Substitutions in a minibinder against a bacterial nucleotidyl transferase

The target is a bacterial polymerase nucleotidyl transferase domain-containing protein, or possibly one domain of it: MLTSGEILTFLRNNKLTLKNKYFVTEIGLFGSFARDEQNENSDIDFLVIFEPDTPDLYSVEKELKEYLKNHFNREVDISAKKWINPVFKPLILKEAVYA

The starting design is a helical minibinder of 79 residues: DSPEEEAREYRRRNQRRLVSKTYRRLARENPGEAAEIIERYKRKLEEGDFESEEERELYEMMYTLALRLAIRVAREEAQ

A model of the two together, with the target as the first chain:
């Protein structure tokens, strides 16, 4: 079964691609994988910081989502840290694990 | 659409997705904290001290979604 350790290892090994192709400066996990509560059907929740002024962020997120989905062969969600609502942000940051 | 409008729609969609997943889990596992979240949104909306109409609309959407999810979770737990 896929683990947070395996995901983080992939992210660390591919930081140049994430930066150069997808404008990612930091990336981590939250949700079930960050808590080690995942199952065979769990989505992977990525917490992402993009380079400032990334153009067409909607398209960039979509491409990043497909890249990660194709590698891990399961649903993924991309959440940009900058845009997380302040009421929810502490909940997410408390459990986040970064690559 | 302008770059600003695209960013706005991305943010709204991202927040809706995040709230749906996060709040639903919180409501099941920590009902007291989930209730606090709803009270924070309610207080923010009552104060009306928003920097823009866009900000107010986002908080209203988040409150409505969280409240609807809390009711749904409560119904599921009652069965």
């Amino acid at each position: 079964m896929l683990t947070s350790g395996e995901i983080l290892t992939f992210l660390r090994n591919n930081k140049l691609t994430l930066k150069n192709k997808y404008f990612v400066t930091e990336i981590g996990l939250f949700g079930s994988f960050a808590r080690d509560e995942q199952n065979e059907n769990s989505d992977i929740d990525f917490l992402v910081i993009f380079e400032p002024d990334t153009p067409d962020l909607y398209s960039v997120e979509k491409e990043l989502k497909e890249y990660l989905k194709n590698h891990f062969n399961r649903e993924v969600d991309i959440s940009a840290k900058k845009w997380i609502n302040p009421v929810f942000k502490p909940l997410i940051l408390k459990e986040a694990v970064y690559a | 659409d302008s770059p600003e409008e695209e960013a706005r729609e991305y943010r709204r969609r991202n927040q809706r997705r995040l709230v749906s997943k996060t709040y639903r889990r919180l409501a099941r596992e920590n009902p007291g904290e989930a209730a606090e979240i709803i009270e924070r949104y309610k207080r923010k909306l009552e104060e009306g001290d928003f920097e823009s109409e866009e900000e107010r609309e986002l908080y209203e959407m988040m409150y409505t979604l969280a409240l609807r999810l809390a009711i749904r979770v409560a119904r599921e737990e009652a069965q």

The site on the target combines a nonpolar surface (F30, I84, V87, F88, L91, I92) with an acidic patch (D45, D77). The target's W83 and N85 adjoin the nonpolar surface, and a separate helix presents Y58 and E61. The binder lays helix 1 across the site, while helices 2 and 3 meet the target between N85 and F88. All structures and outcomes here are computed predictions, with no affinity measurement behind them. Each mutant is built on the best design so far, the incumbent, and compared with it. Substitutions are always in the binder.

1. Q15N, in helix 1, is predicted to be beneficial. The binder's Q15 hydrogen-bonds to the backbone of target W83 and N85 and rests against I84 and N85. Asparagine, shorter by a methylene, keeps the hydrogen bonds and gives up the packing. Elsewhere, binder T22 gains contact with target I92, and binder M62 with target F88, so the shorter amide may let neighboring side chains settle closer. This mutant becomes the incumbent.

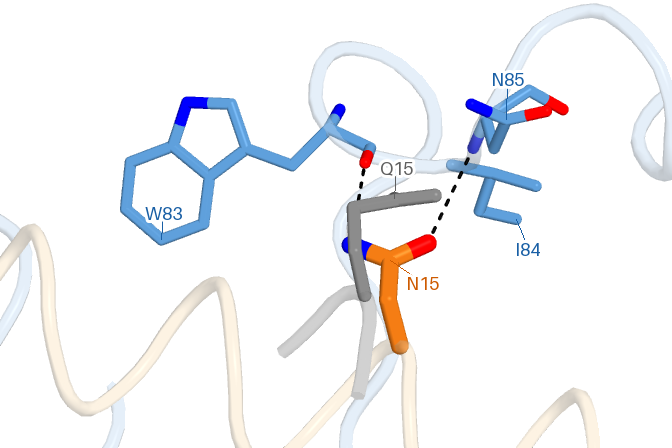
Q15N, with the old side chain in gray, the new one in orange, and target W83, I84 and N85 in blue. Dashes in these pictures mark polar contacts in a single prediction; the text follows the consensus of the predictions, so the two can differ.

2. M62L, in helix 3, comes out ahead in the prediction. Methionine touches target N85 and F88, whereas leucine touches only N85. Contacts of binder T22 with target L91 and of binder Y41 with target F88 also lapse. These losses do not explain the gain, although a less flexible side chain may cost less to hold in place. L62 is carried forward.

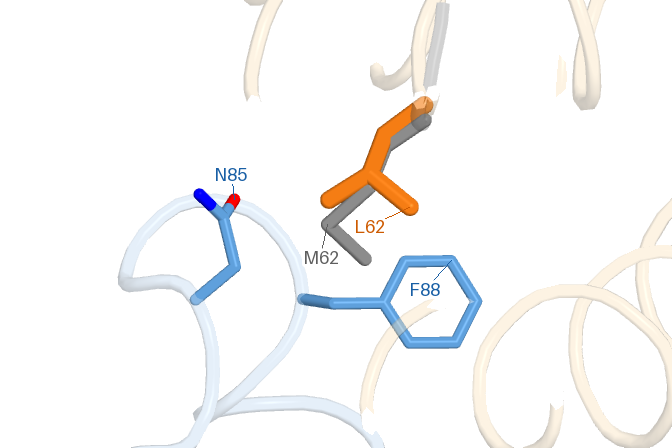
M62L beside target N85 and F88.

3. E33D/L62S gives a large predicted loss. In helix 2, binder E33 only grazes target L91 and K94, and aspartate makes no lasting contact. At position 62, serine exchanges packing against target N85 for a hydrogen bond to it. Meanwhile, binder N15 loses its hydrogen bonds to the target backbone, and binder L26 leaves target L91. Removing leucine's bulk plausibly unsettles the fit around N85, but the two substitutions are not separated, and neither is kept.

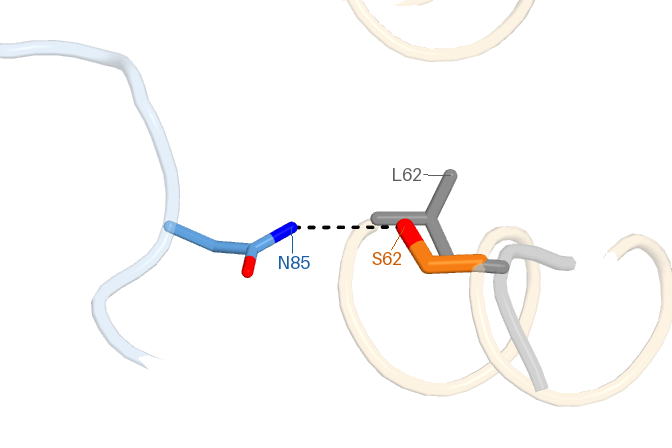
L62S beside target N85.

4. V19Y/K21R, both in helix 1, is predicted to be strongly deleterious. Arginine preserves lysine's salt bridges to target D45 and D77, and tyrosine, like valine, lies against target F88. Around them, binder T22 and Y23 lose F88, T22 picks up target L91, and binder R17 stops packing against target D77. The larger ring may displace its neighbors from F88, though a cost from K21R cannot be excluded. The incumbent stands.

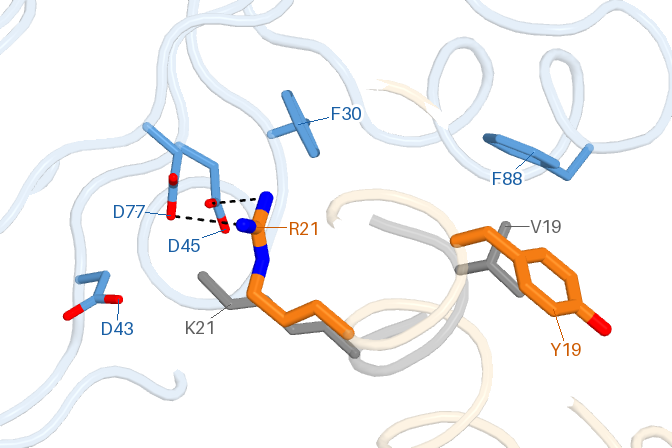
V19Y and K21R with target F30, D43, D45, D77 and F88.

5. V19W falls far behind in the prediction and is dropped. Tryptophan keeps valine's contact with target F88, but binder T22 and Y23 again lose that ring, and binder I37 parts from target V87. New contacts, including binder N15 with target F88 and binder L58 with target N85, do not compensate. Because this substitution comes alone, it supports the inference that a bulky aromatic at position 19 crowds the interface.

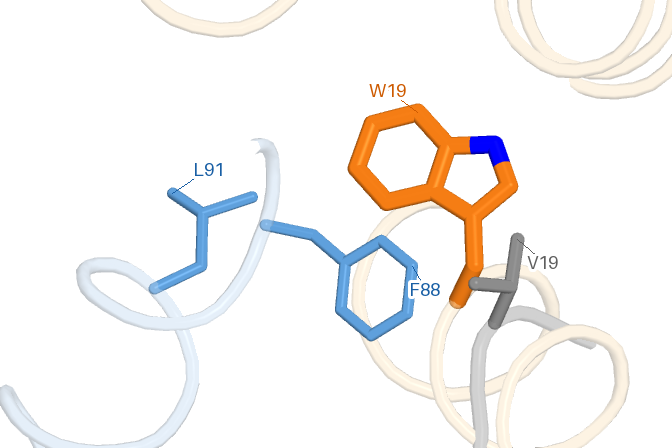
V19W beside target F88 and L91.

6. T22M, in helix 1, is predicted to be neutral. Threonine contacts target F88, and the longer methionine reaches F30 and I92 as well. A nonpolar chain suits this surface, but the added burial may be offset by the cost of ordering it. Wider contact need not improve a design, and the incumbent keeps T22.

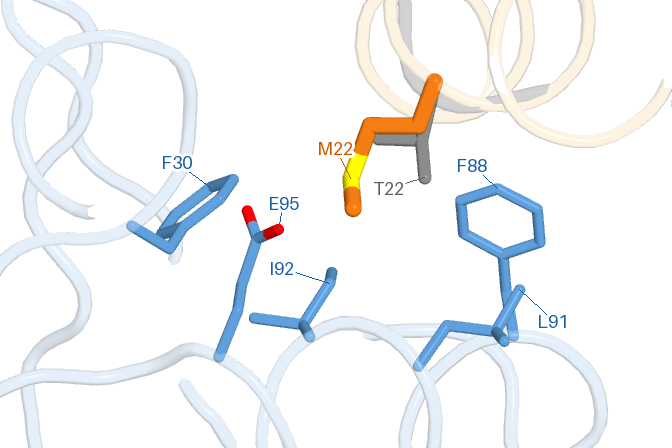
T22M among target F30, F88, L91, I92 and E95.

7. N15S is predicted to diminish binding. Asparagine's hydrogen bonds to the backbone of target W83 and N85 disappear, and serine finds no stable partner. Binder R17 also comes near the like charge of target K65, while binder Y41 regains target F88. Both glutamine and asparagine reach the backbone from this position, which suggests that serine's hydroxyl is too short a replacement for an amide. N15 stays.

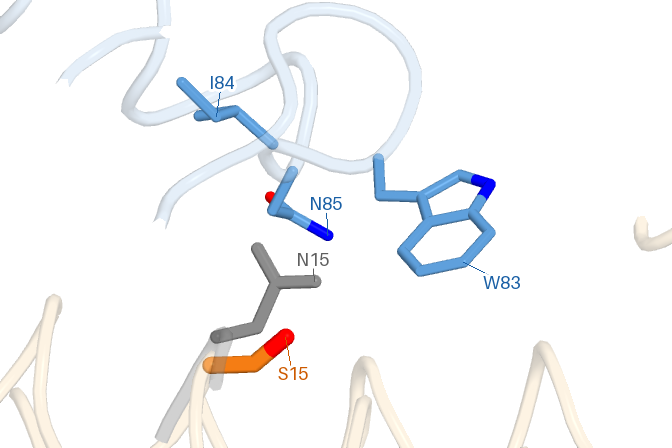
N15S beside target W83, I84 and N85.

8. R25E, in helix 1, comes out level in the prediction. Arginine has mixed surroundings, lying against the like-charged target R35 while forming a salt bridge with target E95. Glutamate removes the repulsion but forfeits the bridge, and only brushes R35. Further along the helix, binder R17 trades its salt bridge with target D77 for one with E61. The gains and losses appear to cancel, and R25 is retained.

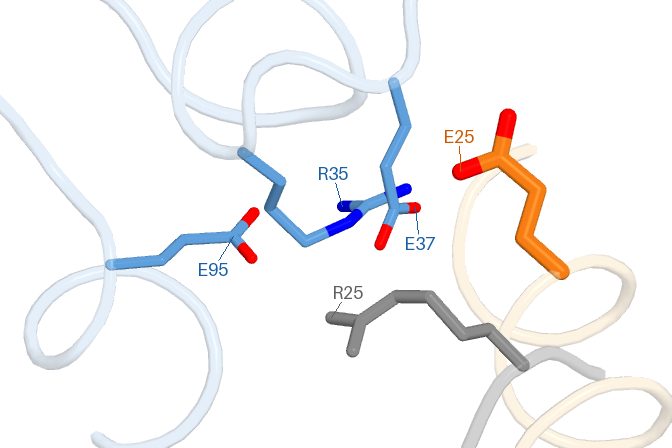
R25E with target R35, E37 and E95.

9. L62N produces a large predicted loss. Leucine sits against target N85, whereas asparagine, similar in size but polar, scarcely reaches it. Renewed contact between binder Y41 and target F88 does not make up the difference. Position 62 seems to need a nonpolar side chain even though its partner is polar, and L62 remains.

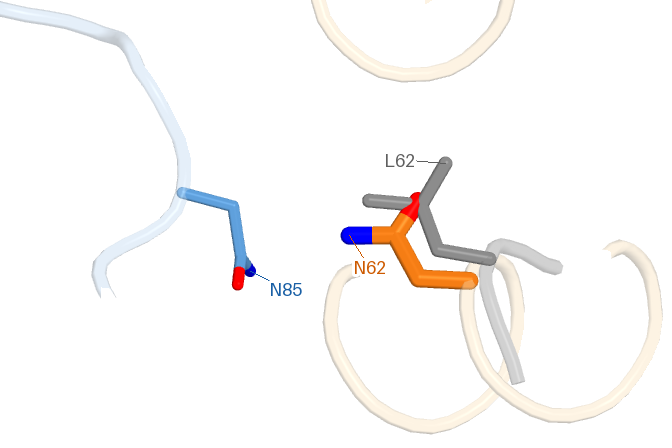
L62N beside target N85.

10. V19E is predicted to be severely deleterious. Valine lies against target F88, but the glutamate mutant cannot be placed reliably on the target, so its contacts are unknown. A likely cause is the cost of stripping water from a carboxylate to bury it against a phenyl ring. The incumbent is unchanged.

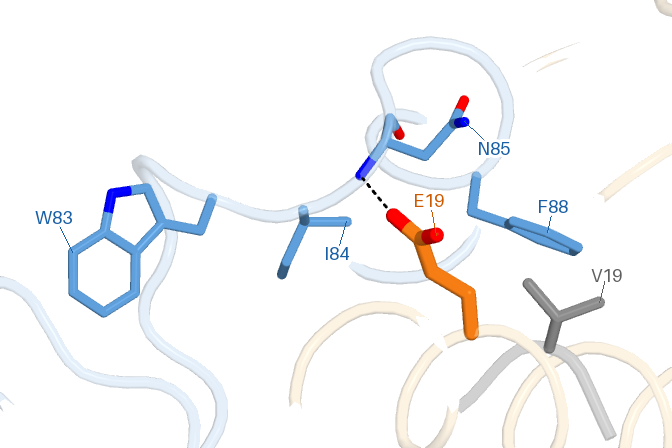
V19E with target W83, I84, N85 and F88.

11. L62V comes out far behind in the prediction. Valine contacts target F88 in place of N85, and binder Y41 also picks up F88. Nonpolar character alone therefore seems insufficient here. Leucine and methionine both pack against N85, while the shorter, β-branched valine does not, and it is also less favorable in a helix. Leucine is kept.

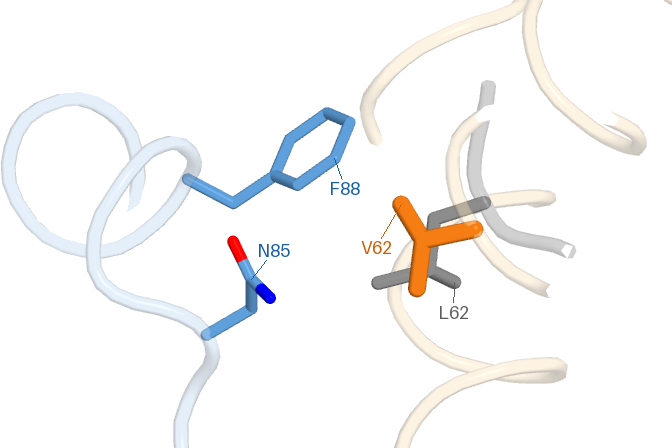
L62V beside target N85 and F88.

12. L18Q/E33Q is predicted to diminish binding sharply. Binder L18 nestles among target F30, I84 and I92; glutamine abandons this cluster and merely skims S79. Position 33 stays marginal, with a glancing contact to target L91. Binder L26 and R40 also lose target L91 and V87, respectively. Loss of the nonpolar anchor at position 18 is the likelier cause, though it is not tested alone. Both substitutions are discarded.

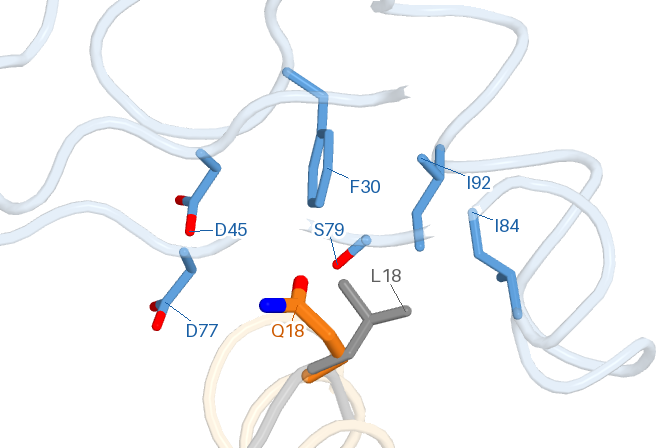
L18Q among target F30, D45, D77, S79, I84 and I92.

13. Y23F, in helix 1, makes no appreciable difference in the prediction. Either ring rests on target F88, and no other contact changes. The tyrosine hydroxyl thus appears to contribute little, and the incumbent retains Y23.

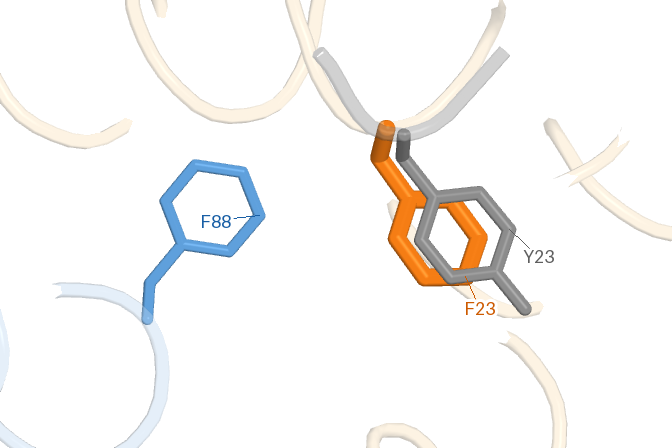
Y23F beside target F88.

14. E6L/V19L, both in helix 1, is predicted to boost binding. Glutamate at position 6 hardly meets target Y58, whereas leucine packs against the ring. L19 keeps valine's contact with target F88. Binder Y10 gains a hydrogen bond to the backbone of target I78, binder N14 gains one to target S79, and binder N15 reaches F88. Binder T22 and Y23 lose F88, as they do in mutants 4 and 5, so that loss alone cannot explain those results; the size and shape of residue 19 may matter more. The credit cannot be divided between the two substitutions, and both enter the incumbent.

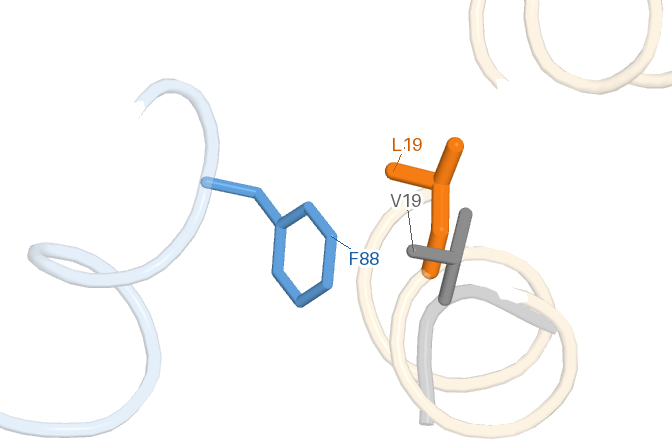
V19L beside target F88.

15. R11Y/L19A, both in helix 1, brings a large predicted loss. Tyrosine lies against target W83 as arginine does, and alanine still touches target F88. Binder T22 and Y23 return to F88, but binder N15 and L18 lose it, and binder R17 loses a salt bridge to target D45. Alanine may be too small to fill the space beside F88, or tyrosine may suit W83 poorly; this pair cannot tell the two apart. Neither is adopted.

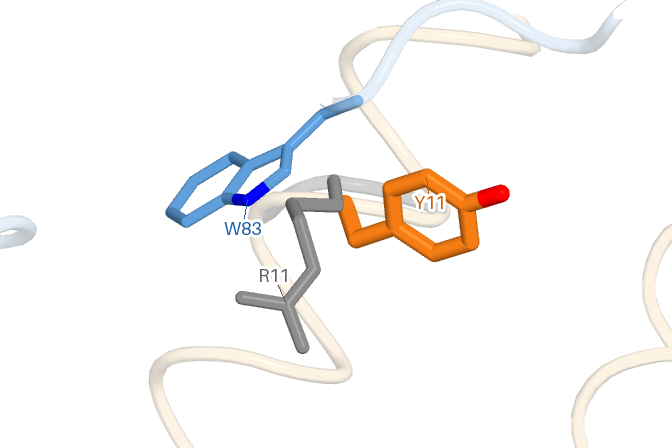
R11Y beside target W83.

16. N14L, in helix 1, yields a predicted gain. Asparagine hydrogen-bonds to target S79, while leucine packs against both S79 and W83. Binder N15, I37 and Y59 gain contacts with target I84, L91 and N85, respectively. In exchange, binder Y10 loses its hydrogen bond to target I78, and binder R17 its salt bridge to target D45. Covering the tryptophan with a nonpolar side chain is plausibly worth more than polar bonds for which water competes. L14 is carried forward.

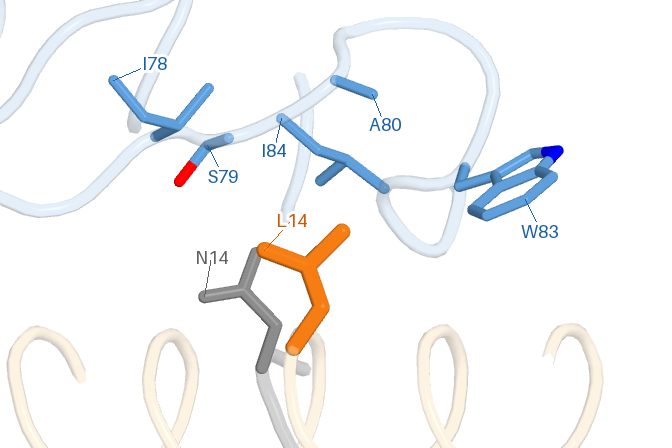
N14L among target I78, S79, A80, W83 and I84.

The best design overall carries E6L/N14L/Q15N/V19L/M62L and comes out far ahead of the start in the prediction, with a confidently modelled interface. Its sequence is: DSPEELAREYRRRLNRRLLSKTYRRLARENPGEAAEIIERYKRKLEEGDFESEEERELYEMLYTLALRLAIRVAREEAQ

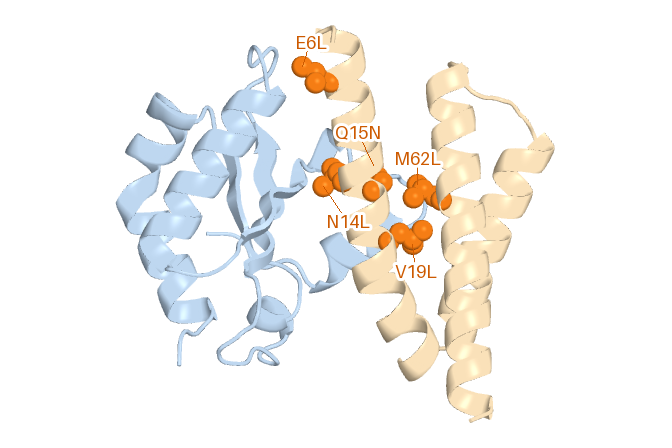
The final complex, with the target in pale blue, the binder in pale orange, and side chains that differ from the start as orange spheres.

The predictions favor a binder that presents medium-sized aliphatic side chains along helix 1: L14 against target S79 and W83, L18 among target F30, I84, F88 and I92, and L19 against target F88. Leucine at binder position 6 may help near target Y58, although its effect is not separated from that of L19. Around target N85, the preferred binder residues are asparagine at 15, which hydrogen-bonds to the backbone, and leucine at 62.

Binder R17 and K21 supply positive charge to the target's acidic patch, and binder I37, R40 and Y41 cover target V87, but none of these is varied alone. Binder positions 22, 23 and 25 tolerate the replacements tried, without predicted benefit.

The predictions disfavor a bulky aromatic or a carboxylate at binder position 19, serine at 15, and a polar or short branched side chain at 62. On the weaker evidence of paired substitutions, they also argue against a polar residue at 18 and alanine at 19. This target appears to reward side chains of the right size and shape more than a longer tally of contacts.